# Substitutions in a minibinder against an archaeal response regulator

The target was a response regulator, or possibly one domain of it, from a Nitrososphaerota archaeon. The site spanned a helical face and the acidic tail that follows it.

Target sequence: MAQVNKRILIVDDEKDVGRTLKLILENYGFDIDCFTDSATALEKFNPNLYDLIILDIRMAEINGFELYDQLKSRDPKIKTLFITALNSVESYNTRNSKVYPLKGLRHFMKKPLSSEDLLGQVYSMMVPEEIEDG

Starting 80-residue minibinder: MLISRKEFAKRFQEAAKKHGWEAKPIENPKAEKKGGMVFVLRPTDPKKRGLLRRTELPATKFTPESAERFINRFFKNLNQ

A model of the two together, with the target as the first chain:
Amino acid sequence: MAQVNKRILIVDDEKDVGRTLKLILENYGFDIDCFTDSATALEKFNPNLYDLIILDIRMAEINGFELYDQLKSRDPKIKTLFITALNSVESYNTRNSKVYPLKGLRHFMKKPLSSEDLLGQVYSMMVPEEIEDG
Amino acid sequence: MLISRKEFAKRFQEAAKKHGWEAKPIENPKAEKKGGMVFVLRPTDPKKRGLLRRTELPATKFTPESAERFINRFFKNLNQ
Repeated sequence: MAQVNKRILIVDDEKDVGRTLKLILENYGFDIDCFTDSATALEKFNPNLYDLIILDIRMAEINGFELYDQLKSRDPKIKTLFITALNSVESYNTRNSKVYPLKGLRHFMKKPLSSEDLLGQVYSMMVPEEIEDG
Repeated sequence: MLISRKEFAKRFQEAAKKHGWEAKPIENPKAEKKGGMVFVLRPTDPKKRGLLRRTELPATKFTPESAERFINRFFKNLNQ
């Protein structure tokens, strides 16, 4: 029985952060697409391809909330993990030119991330496969 | 120090019961080589029984403390 790897999209404008996350997650069997800018991620995004997206919040031009809004419109069921070095996500959101509702967003992790906590969070967000009872 | 596979399975199965699931580990050599385990989950509520769930977990990649955090998050997300 062939096993299809779960696929994760990572968007973080800090190249070293994205590379580190990719290496950690690939070592545990995930397929990773990683982009350092939101515009390219939007251009290359395929709905229904990703089991999870990992978004940095503070990014130039199109921030992580703006990117999330556009990706979710294309794939409404996608699971999203936000990562951030911000001390206050609420303050950042309020001071941005667009204010995004945060109450529906439940999955945030603060940088720097340990491998252990990243893996735990990622695996807890993956949807278990439905199988039939024979 | 990292949790053993046996101890992870024990805690996962105990937590599953508390959250309305019966968890059974199944053999999966590919997952085991990566330090993982595969579980099949069956709802205990007869009104919810129909389809099983199968999940591969990185069982031996946690400390006992992080395993507890992971297991709690897992079942909260599953029962959404």

Structures and binding outcomes alike came from computational predictions, and none was measured. Each mutant was made from and compared with the template, the best design up to that point.

## Phe62Leu

The binder's loop residue Phe62 lay against target Gly120. With leucine there, the mutant was predicted to bind far more weakly. No reliable pose emerged, suggesting that the smaller side chain could not replace the ring's broad surface.

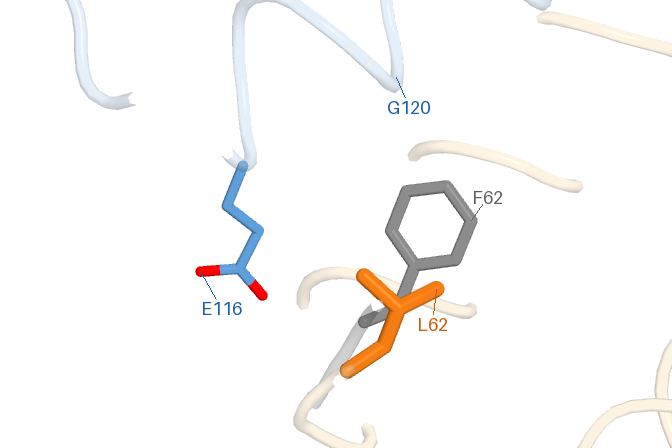
Phe62Leu overlaid on the template pose near Glu116 and Gly120, with the old side chain gray, the new one orange and target residues blue. Each close-up shows one of several predicted models, with close polar atoms joined by dashes; the text goes by what most predictions agree on, which may be fewer bonds.

## Leu52Gln/Arg53Leu/Arg69Met

Binder Leu52 paired its backbone with target Ile131, while Arg53 and Arg69 formed salt bridges to target Glu130 and Asp117. The mutant underperformed badly in silico and could not be placed confidently. Removing two positive charges facing an acidic surface may have contributed.

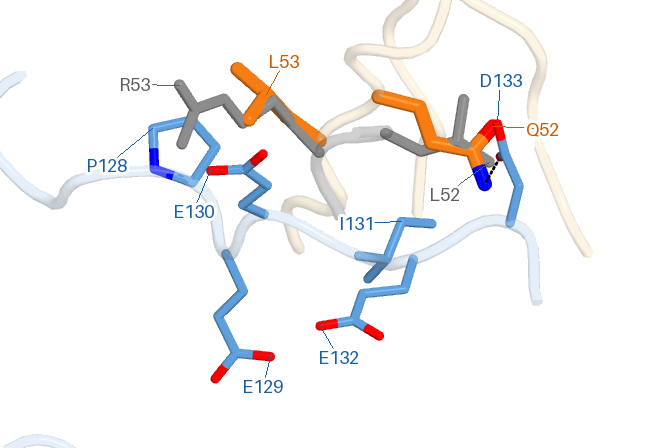
Leu52Gln and Arg53Leu beside target residues Pro128 through Asp133.

## Leu51Lys

Leu51, in a binder loop, rested against target Glu130 and Glu132. Lysine was far superior by the score, and this mutant became the template.

Lys51 formed a salt bridge with target Glu129, and a positive charge probably suited the acidic tail better than a hydrocarbon. The interface also shifted: binder Leu57, Arg69 and Phe70 gained packing on Tyr123, Glu116 and Leu119, respectively, while Arg53 left Glu130 and Phe62 left Gly120.

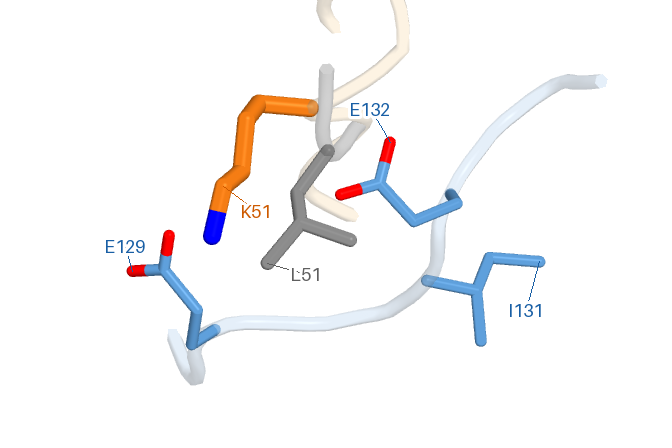
Leu51Lys near target Glu129, Ile131 and Glu132, with the old binder overlaid on the new pose.

## Phe70Met/Arg73Lys/Asn77Pro

On the binder's third helix, Phe70 covered target Leu119, Gly120 and Tyr123, Arg73 made a salt bridge to Asp117, and Asn77 hydrogen-bonded to His107, Gln121 and Ser124. The combination was predicted to be strongly deleterious, and its pose was uncertain. Proline's tendency to break helices and the missing aromatic ring were both plausible causes.

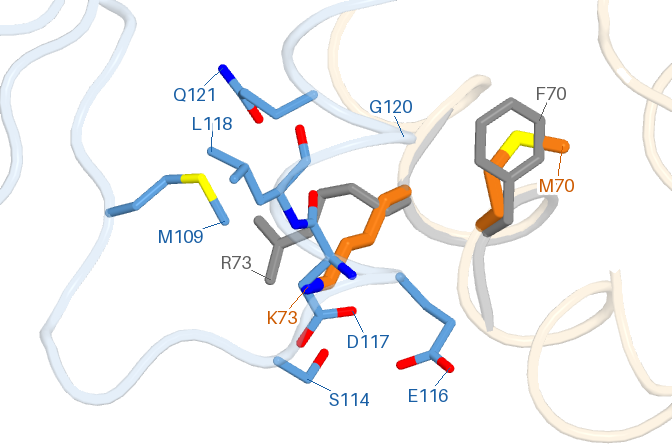
Arg73Lys and Phe70Met overlaid on the template pose near target Met109, Asp117, Gly120 and Gln121.

## Gly50Ala/Ser66Tyr/Leu78Gln

The binder's loop residue Gly50 grazed the target's tail, and on the third helix Ser66 packed against Glu116 while Leu78 brushed Ser124 and Val127. This mutant was far inferior by the score, with no dependable pose. Tyrosine may have crowded Glu116, though no substitution was tested alone.

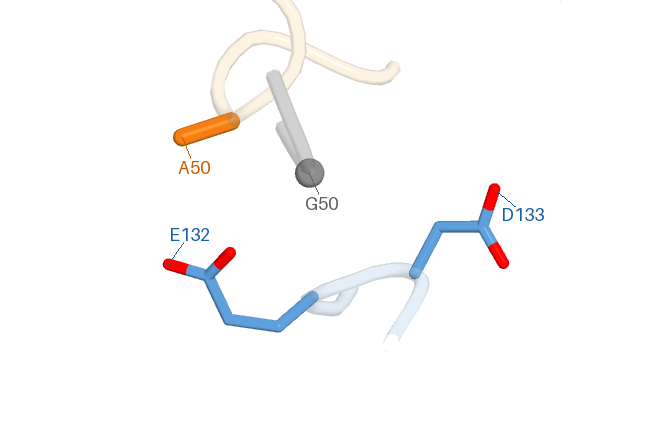
Gly50Ala overlaid on the template pose near target Glu132 and Asp133.

## Leu57Val

Leu57, on the binder's third strand, packed against target Tyr123. Valine was predicted to bind more weakly. It only skimmed the ring, probably because it is one carbon shorter.

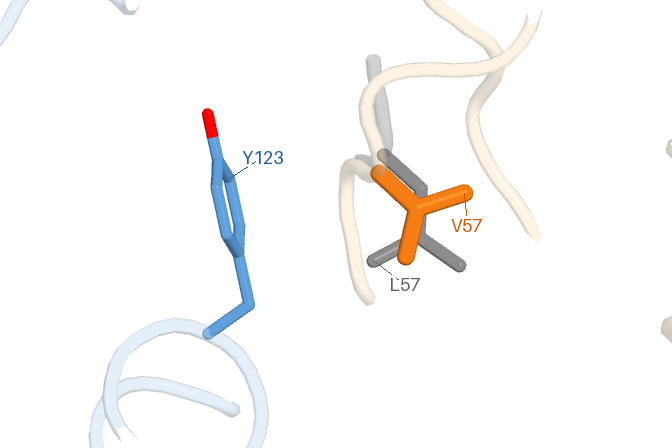
Leu57Val beside target Tyr123.

## Phe62Ile

In this template, binder Phe62 leaned on target Tyr28. Isoleucine underperformed by a wide margin in silico and gave no trustworthy pose. As with leucine, hydrophobicity alone seemed insufficient.

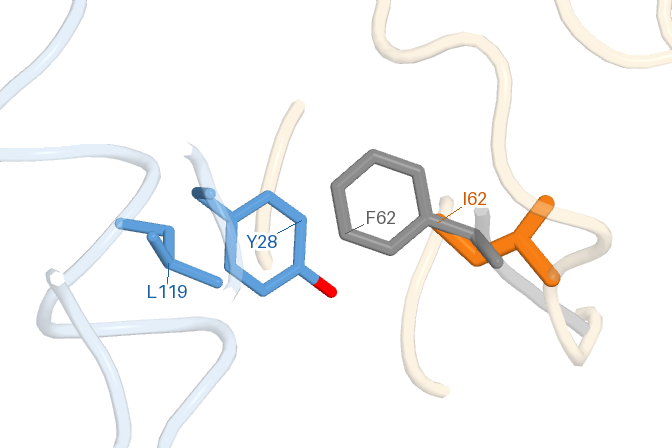
Phe62Ile overlaid on the template pose near target Tyr28 and Leu119.

## Phe62Arg/Asn77Asp/Gln80Lys

Binder Phe62 touched target Tyr28, Asn77 hydrogen-bonded to His107, Gln121 and Ser124, and the terminal Gln80 lightly met Arg106 and His107. Predicted binding was much weaker, and the complex could not be modelled with confidence. Losing Phe62 might have been enough, although aspartate also lacks asparagine's side-chain hydrogen-bond donor.

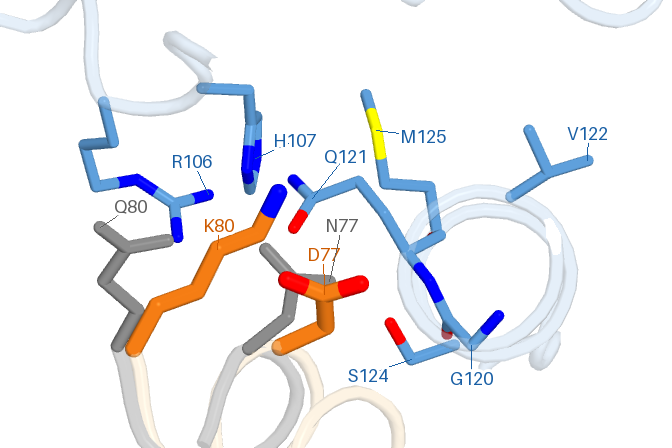
Asn77Asp and Gln80Lys overlaid on the template pose near target Arg106, His107, Gln121 and Ser124.

## Lys51Arg/Glu56Lys/Phe62Tyr

Binder Lys51 paired with target Glu129, Glu56 on the third strand grazed Tyr123, and Phe62 packed on Tyr28. The set was predicted to be highly deleterious. No credible pose was found, although the charge at 51 and the ring at 62 were preserved, so the cause remained unclear.

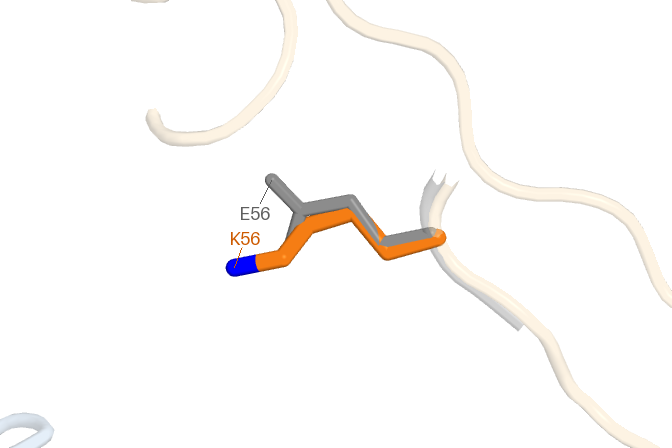
Glu56Lys overlaid on the template pose, with no target residue close enough to draw.

## Leu52Ser/Thr63Ser/Arg73Ser

Binder Leu52 made backbone hydrogen bonds with target Glu130 and Ile131 and packed on Asp133, while Thr63, in a loop, had no steady contact. Arg73 stretched across Met109, Gly120 and Gln121 and formed a salt bridge with Asp117. The mutant outperformed the template in silico and replaced it.

Ser52 kept the backbone bond to Ile131 and added a hydrogen bond to Asp133. Ser73 hydrogen-bonded to the backbone of Asp117 and Gln121, Ser63 made no lasting contact, and binder Ser66 gained a hydrogen bond to Glu116. Small hydroxyl side chains may have allowed a closer fit, but their individual contributions were not separated.

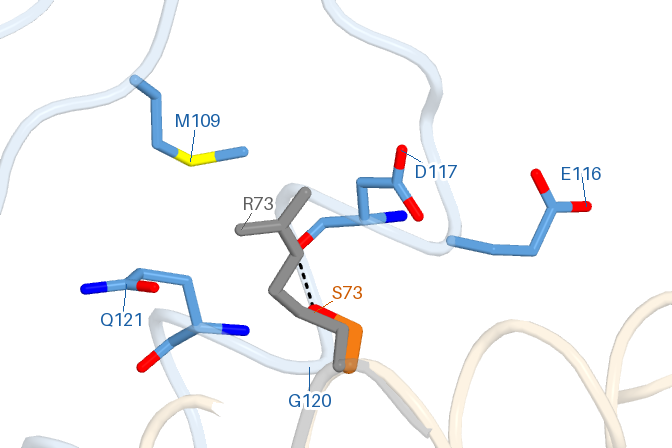
Arg73Ser beside target Met109, Asp117, Gly120 and Gln121.

## Arg5Leu/Pro43Arg/Thr55Val

Arg5 in the binder's first helix and Pro43 in its second strand had no steady target contact, while Thr55 on the third strand packed on target Val127. The combination was predicted to be neutral and was not kept. Val55 touched Val127 and Pro128, the other two positions stayed off the interface, and binder Arg69 lost a hydrogen bond to Ser114.

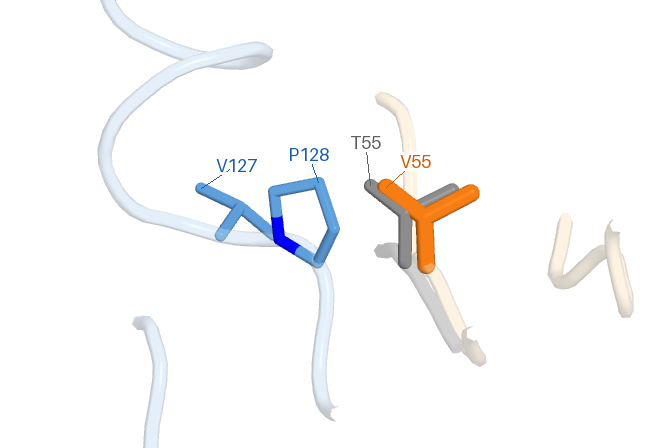
Thr55Val beside target Val127 and Pro128.

## Thr55Val

Binder Thr55, the neighbor of target Val127, was next changed alone. The mutant was comparable by the score, so threonine stayed. The similarly shaped valine packed on Pro128 instead, suggesting that the hydroxyl mattered little.

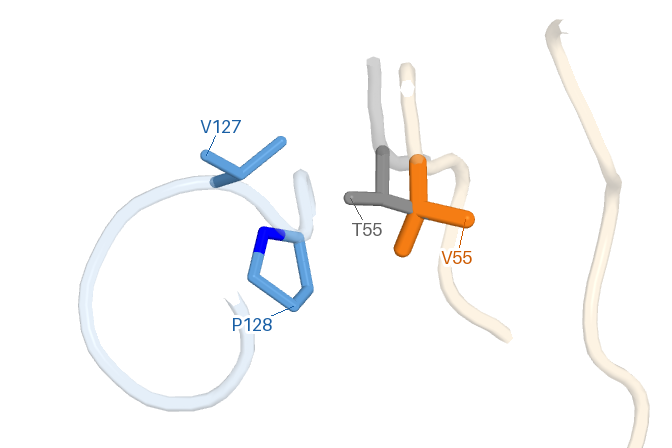
Thr55Val with target Val127 and Pro128.

## Gly36Asn

Gly36 sat in a binder loop without persistent target contact. Asparagine performed about equally in silico and was not adopted. It also stayed clear of the target, while binder Arg53 gained a salt bridge to Glu130 and Thr55 lost Val127.

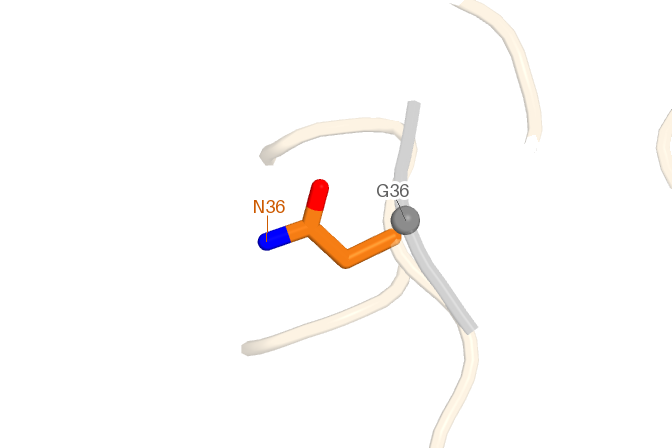
Gly36Asn, with no target residue close enough to draw.

## Phe70Tyr

Binder Phe70 lay over target Leu119, Gly120 and Tyr123. Adding a hydroxyl was predicted to weaken binding greatly. Tyr70 retained only Gly120, and the binder's contacts from Thr55 to Val127, Phe62 to Tyr28 and Arg69 to Ser114 disappeared. The patch apparently could not accommodate a longer ring with a polar tip.

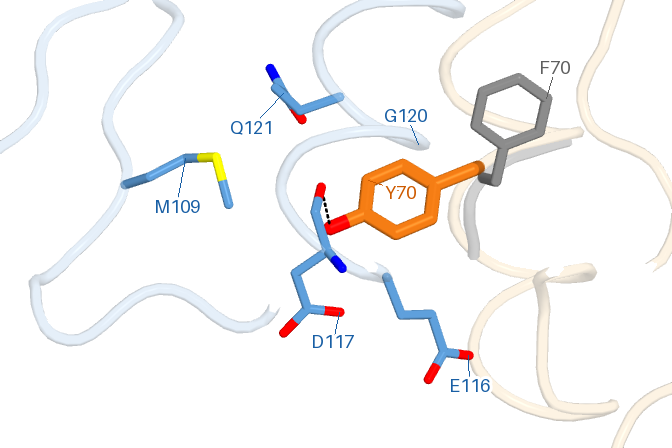
Phe70Tyr near target Glu116, Asp117, Gly120 and Gln121, with the old binder overlaid on the new pose.

## Thr55Ile/Phe70Ile/Gln80Phe

Binder Thr55 met target Val127, Phe70 covered Leu119, Gly120 and Tyr123, and Gln80 skirted Arg106 and His107. The mutant was inferior by the score. Ile55 kept Val127, but Ile70 packed on Glu116 instead of its former patch, Phe80 found no steady partner, and binder Val40 lost Ile131. The missing flat ring at 70 was a likely, though unisolated, cause.

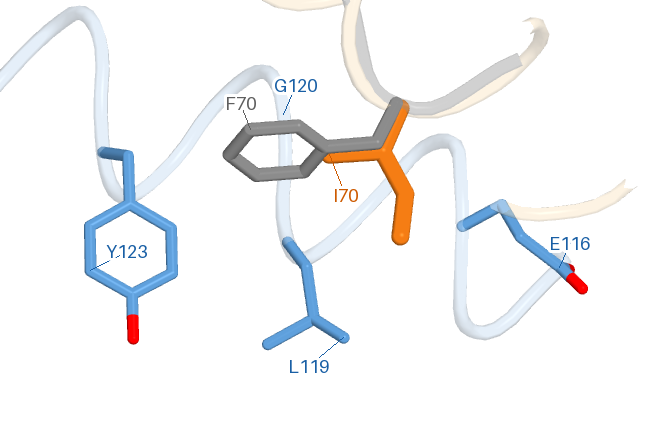
Phe70Ile beside target Glu116, Leu119, Gly120 and Tyr123.

## Val40Thr/Arg54Gln/Phe74Tyr

The binder's strand residues Val40 and Arg54 both packed on target Ile131, while Phe74 on the third helix spanned Gly120, Tyr123, Ser124 and Val127. Predicted binding was essentially unchanged, and the template stood. Thr40 and Gln54 kept Ile131, Gln54 added a backbone hydrogen bond with Glu129, and Tyr74 retained Tyr123 and Ser124. Binder Arg53 and Thr55 lost Val127, with Thr55 moving to Pro128, so gains and losses may have balanced.

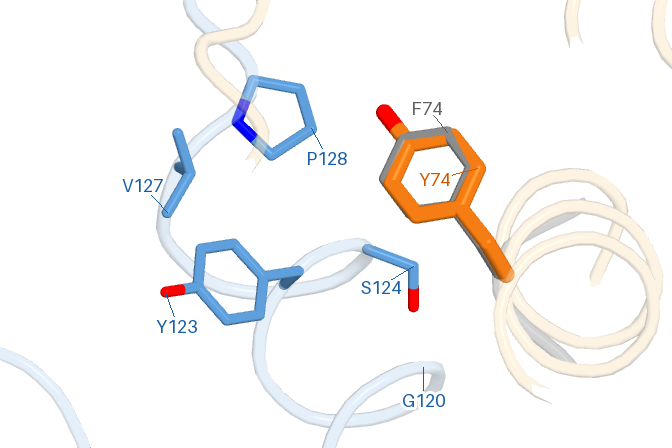
Phe74Tyr beside target Gly120, Tyr123, Ser124, Val127 and Pro128.

## Phe70Asn

Asparagine replaced binder Phe70, which contacted target Leu119, Gly120 and Tyr123. It underperformed severely in silico, leaving no convincing pose. A small polar amide presumably could not cover this nonpolar patch.

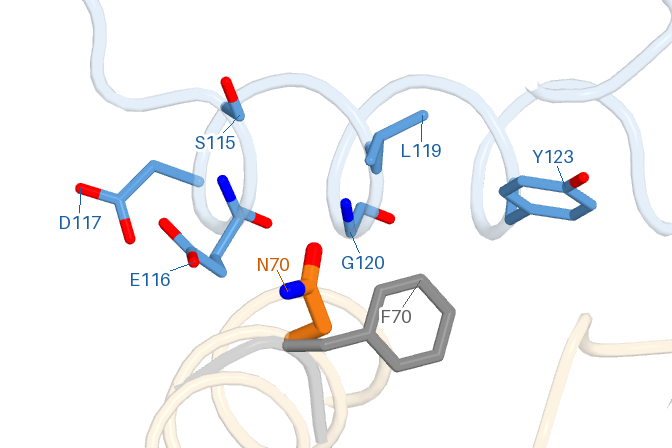
Phe70Asn overlaid on the template pose near target Leu119, Gly120 and Tyr123.

## Lys10Arg

Lys10, in the binder's first helix, had no stable target contact. Arginine was predicted to be neutral and was not retained. It preserved the charge and likewise remained off the interface.

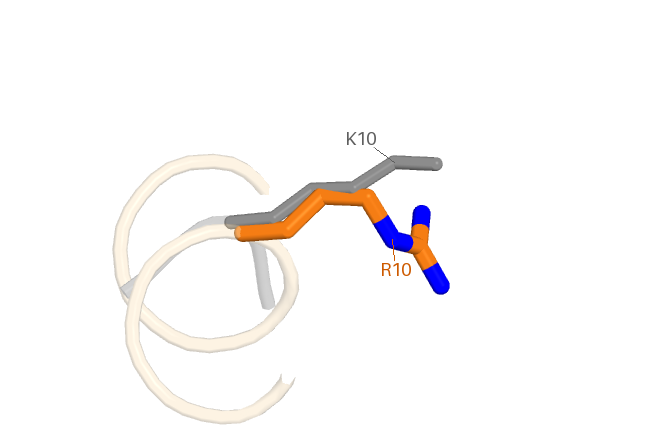
Lys10Arg, with no target residue close enough to draw.

## Leu57Val

Binder Leu57 still packed on target Tyr123 in the serine-bearing template. Here valine was predicted to bind far more weakly. The pose became unreliable, again suggesting that leucine's reach mattered.

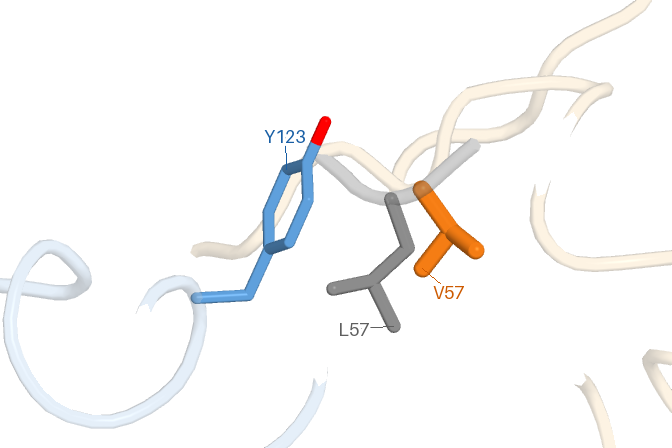
Leu57Val overlaid on the template pose near target Tyr123.

## What the target wants from a binder

The best design carried Leu51Lys/Leu52Ser/Thr63Ser/Arg73Ser. It was far superior to the start by the score and had a confidently predicted interface.

Final sequence: MLISRKEFAKRFQEAAKKHGWEAKPIENPKAEKKGGMVFVLRPTDPKKRGKSRRTELPATKFSPESAERFINSFFKNLNQ

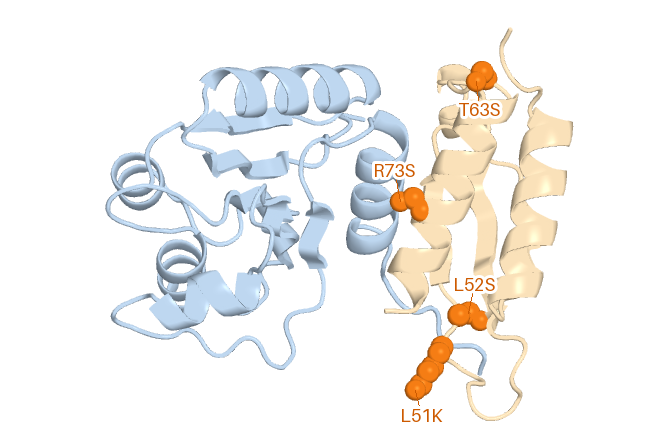
The final complex, with the target pale blue, the binder pale orange and side chains that differ from the start shown as orange spheres.

The predictions favored a closely fitted hydrophobic center: binder Phe70 over target Leu119, Gly120 and Tyr123, Phe62 against Tyr28, and Leu57 reaching Tyr123. Neighboring Phe74 also packed on the target helix but tolerated tyrosine in one combination.

Around this center, they favored polar side chains, with binder Ser66, Arg69, Ser73 and Asn77 hydrogen-bonding to target Glu116, Ser114, the helix backbone and Gln121, respectively. Beside the acidic tail, they preferred lysine to leucine at 51, although its salt bridge was absent from the final model. Ser52 held the tail at Ile131 and Asp133, though the serines at 52, 63 and 73 were supported only as a group.

Valine at 55 and the single substitutions away from the interface made little predicted difference. The changes to avoid were shortening Leu57 and replacing Phe62 or Phe70, since every such mutant was predicted to bind more weakly, even when the replacement was hydrophobic or aromatic.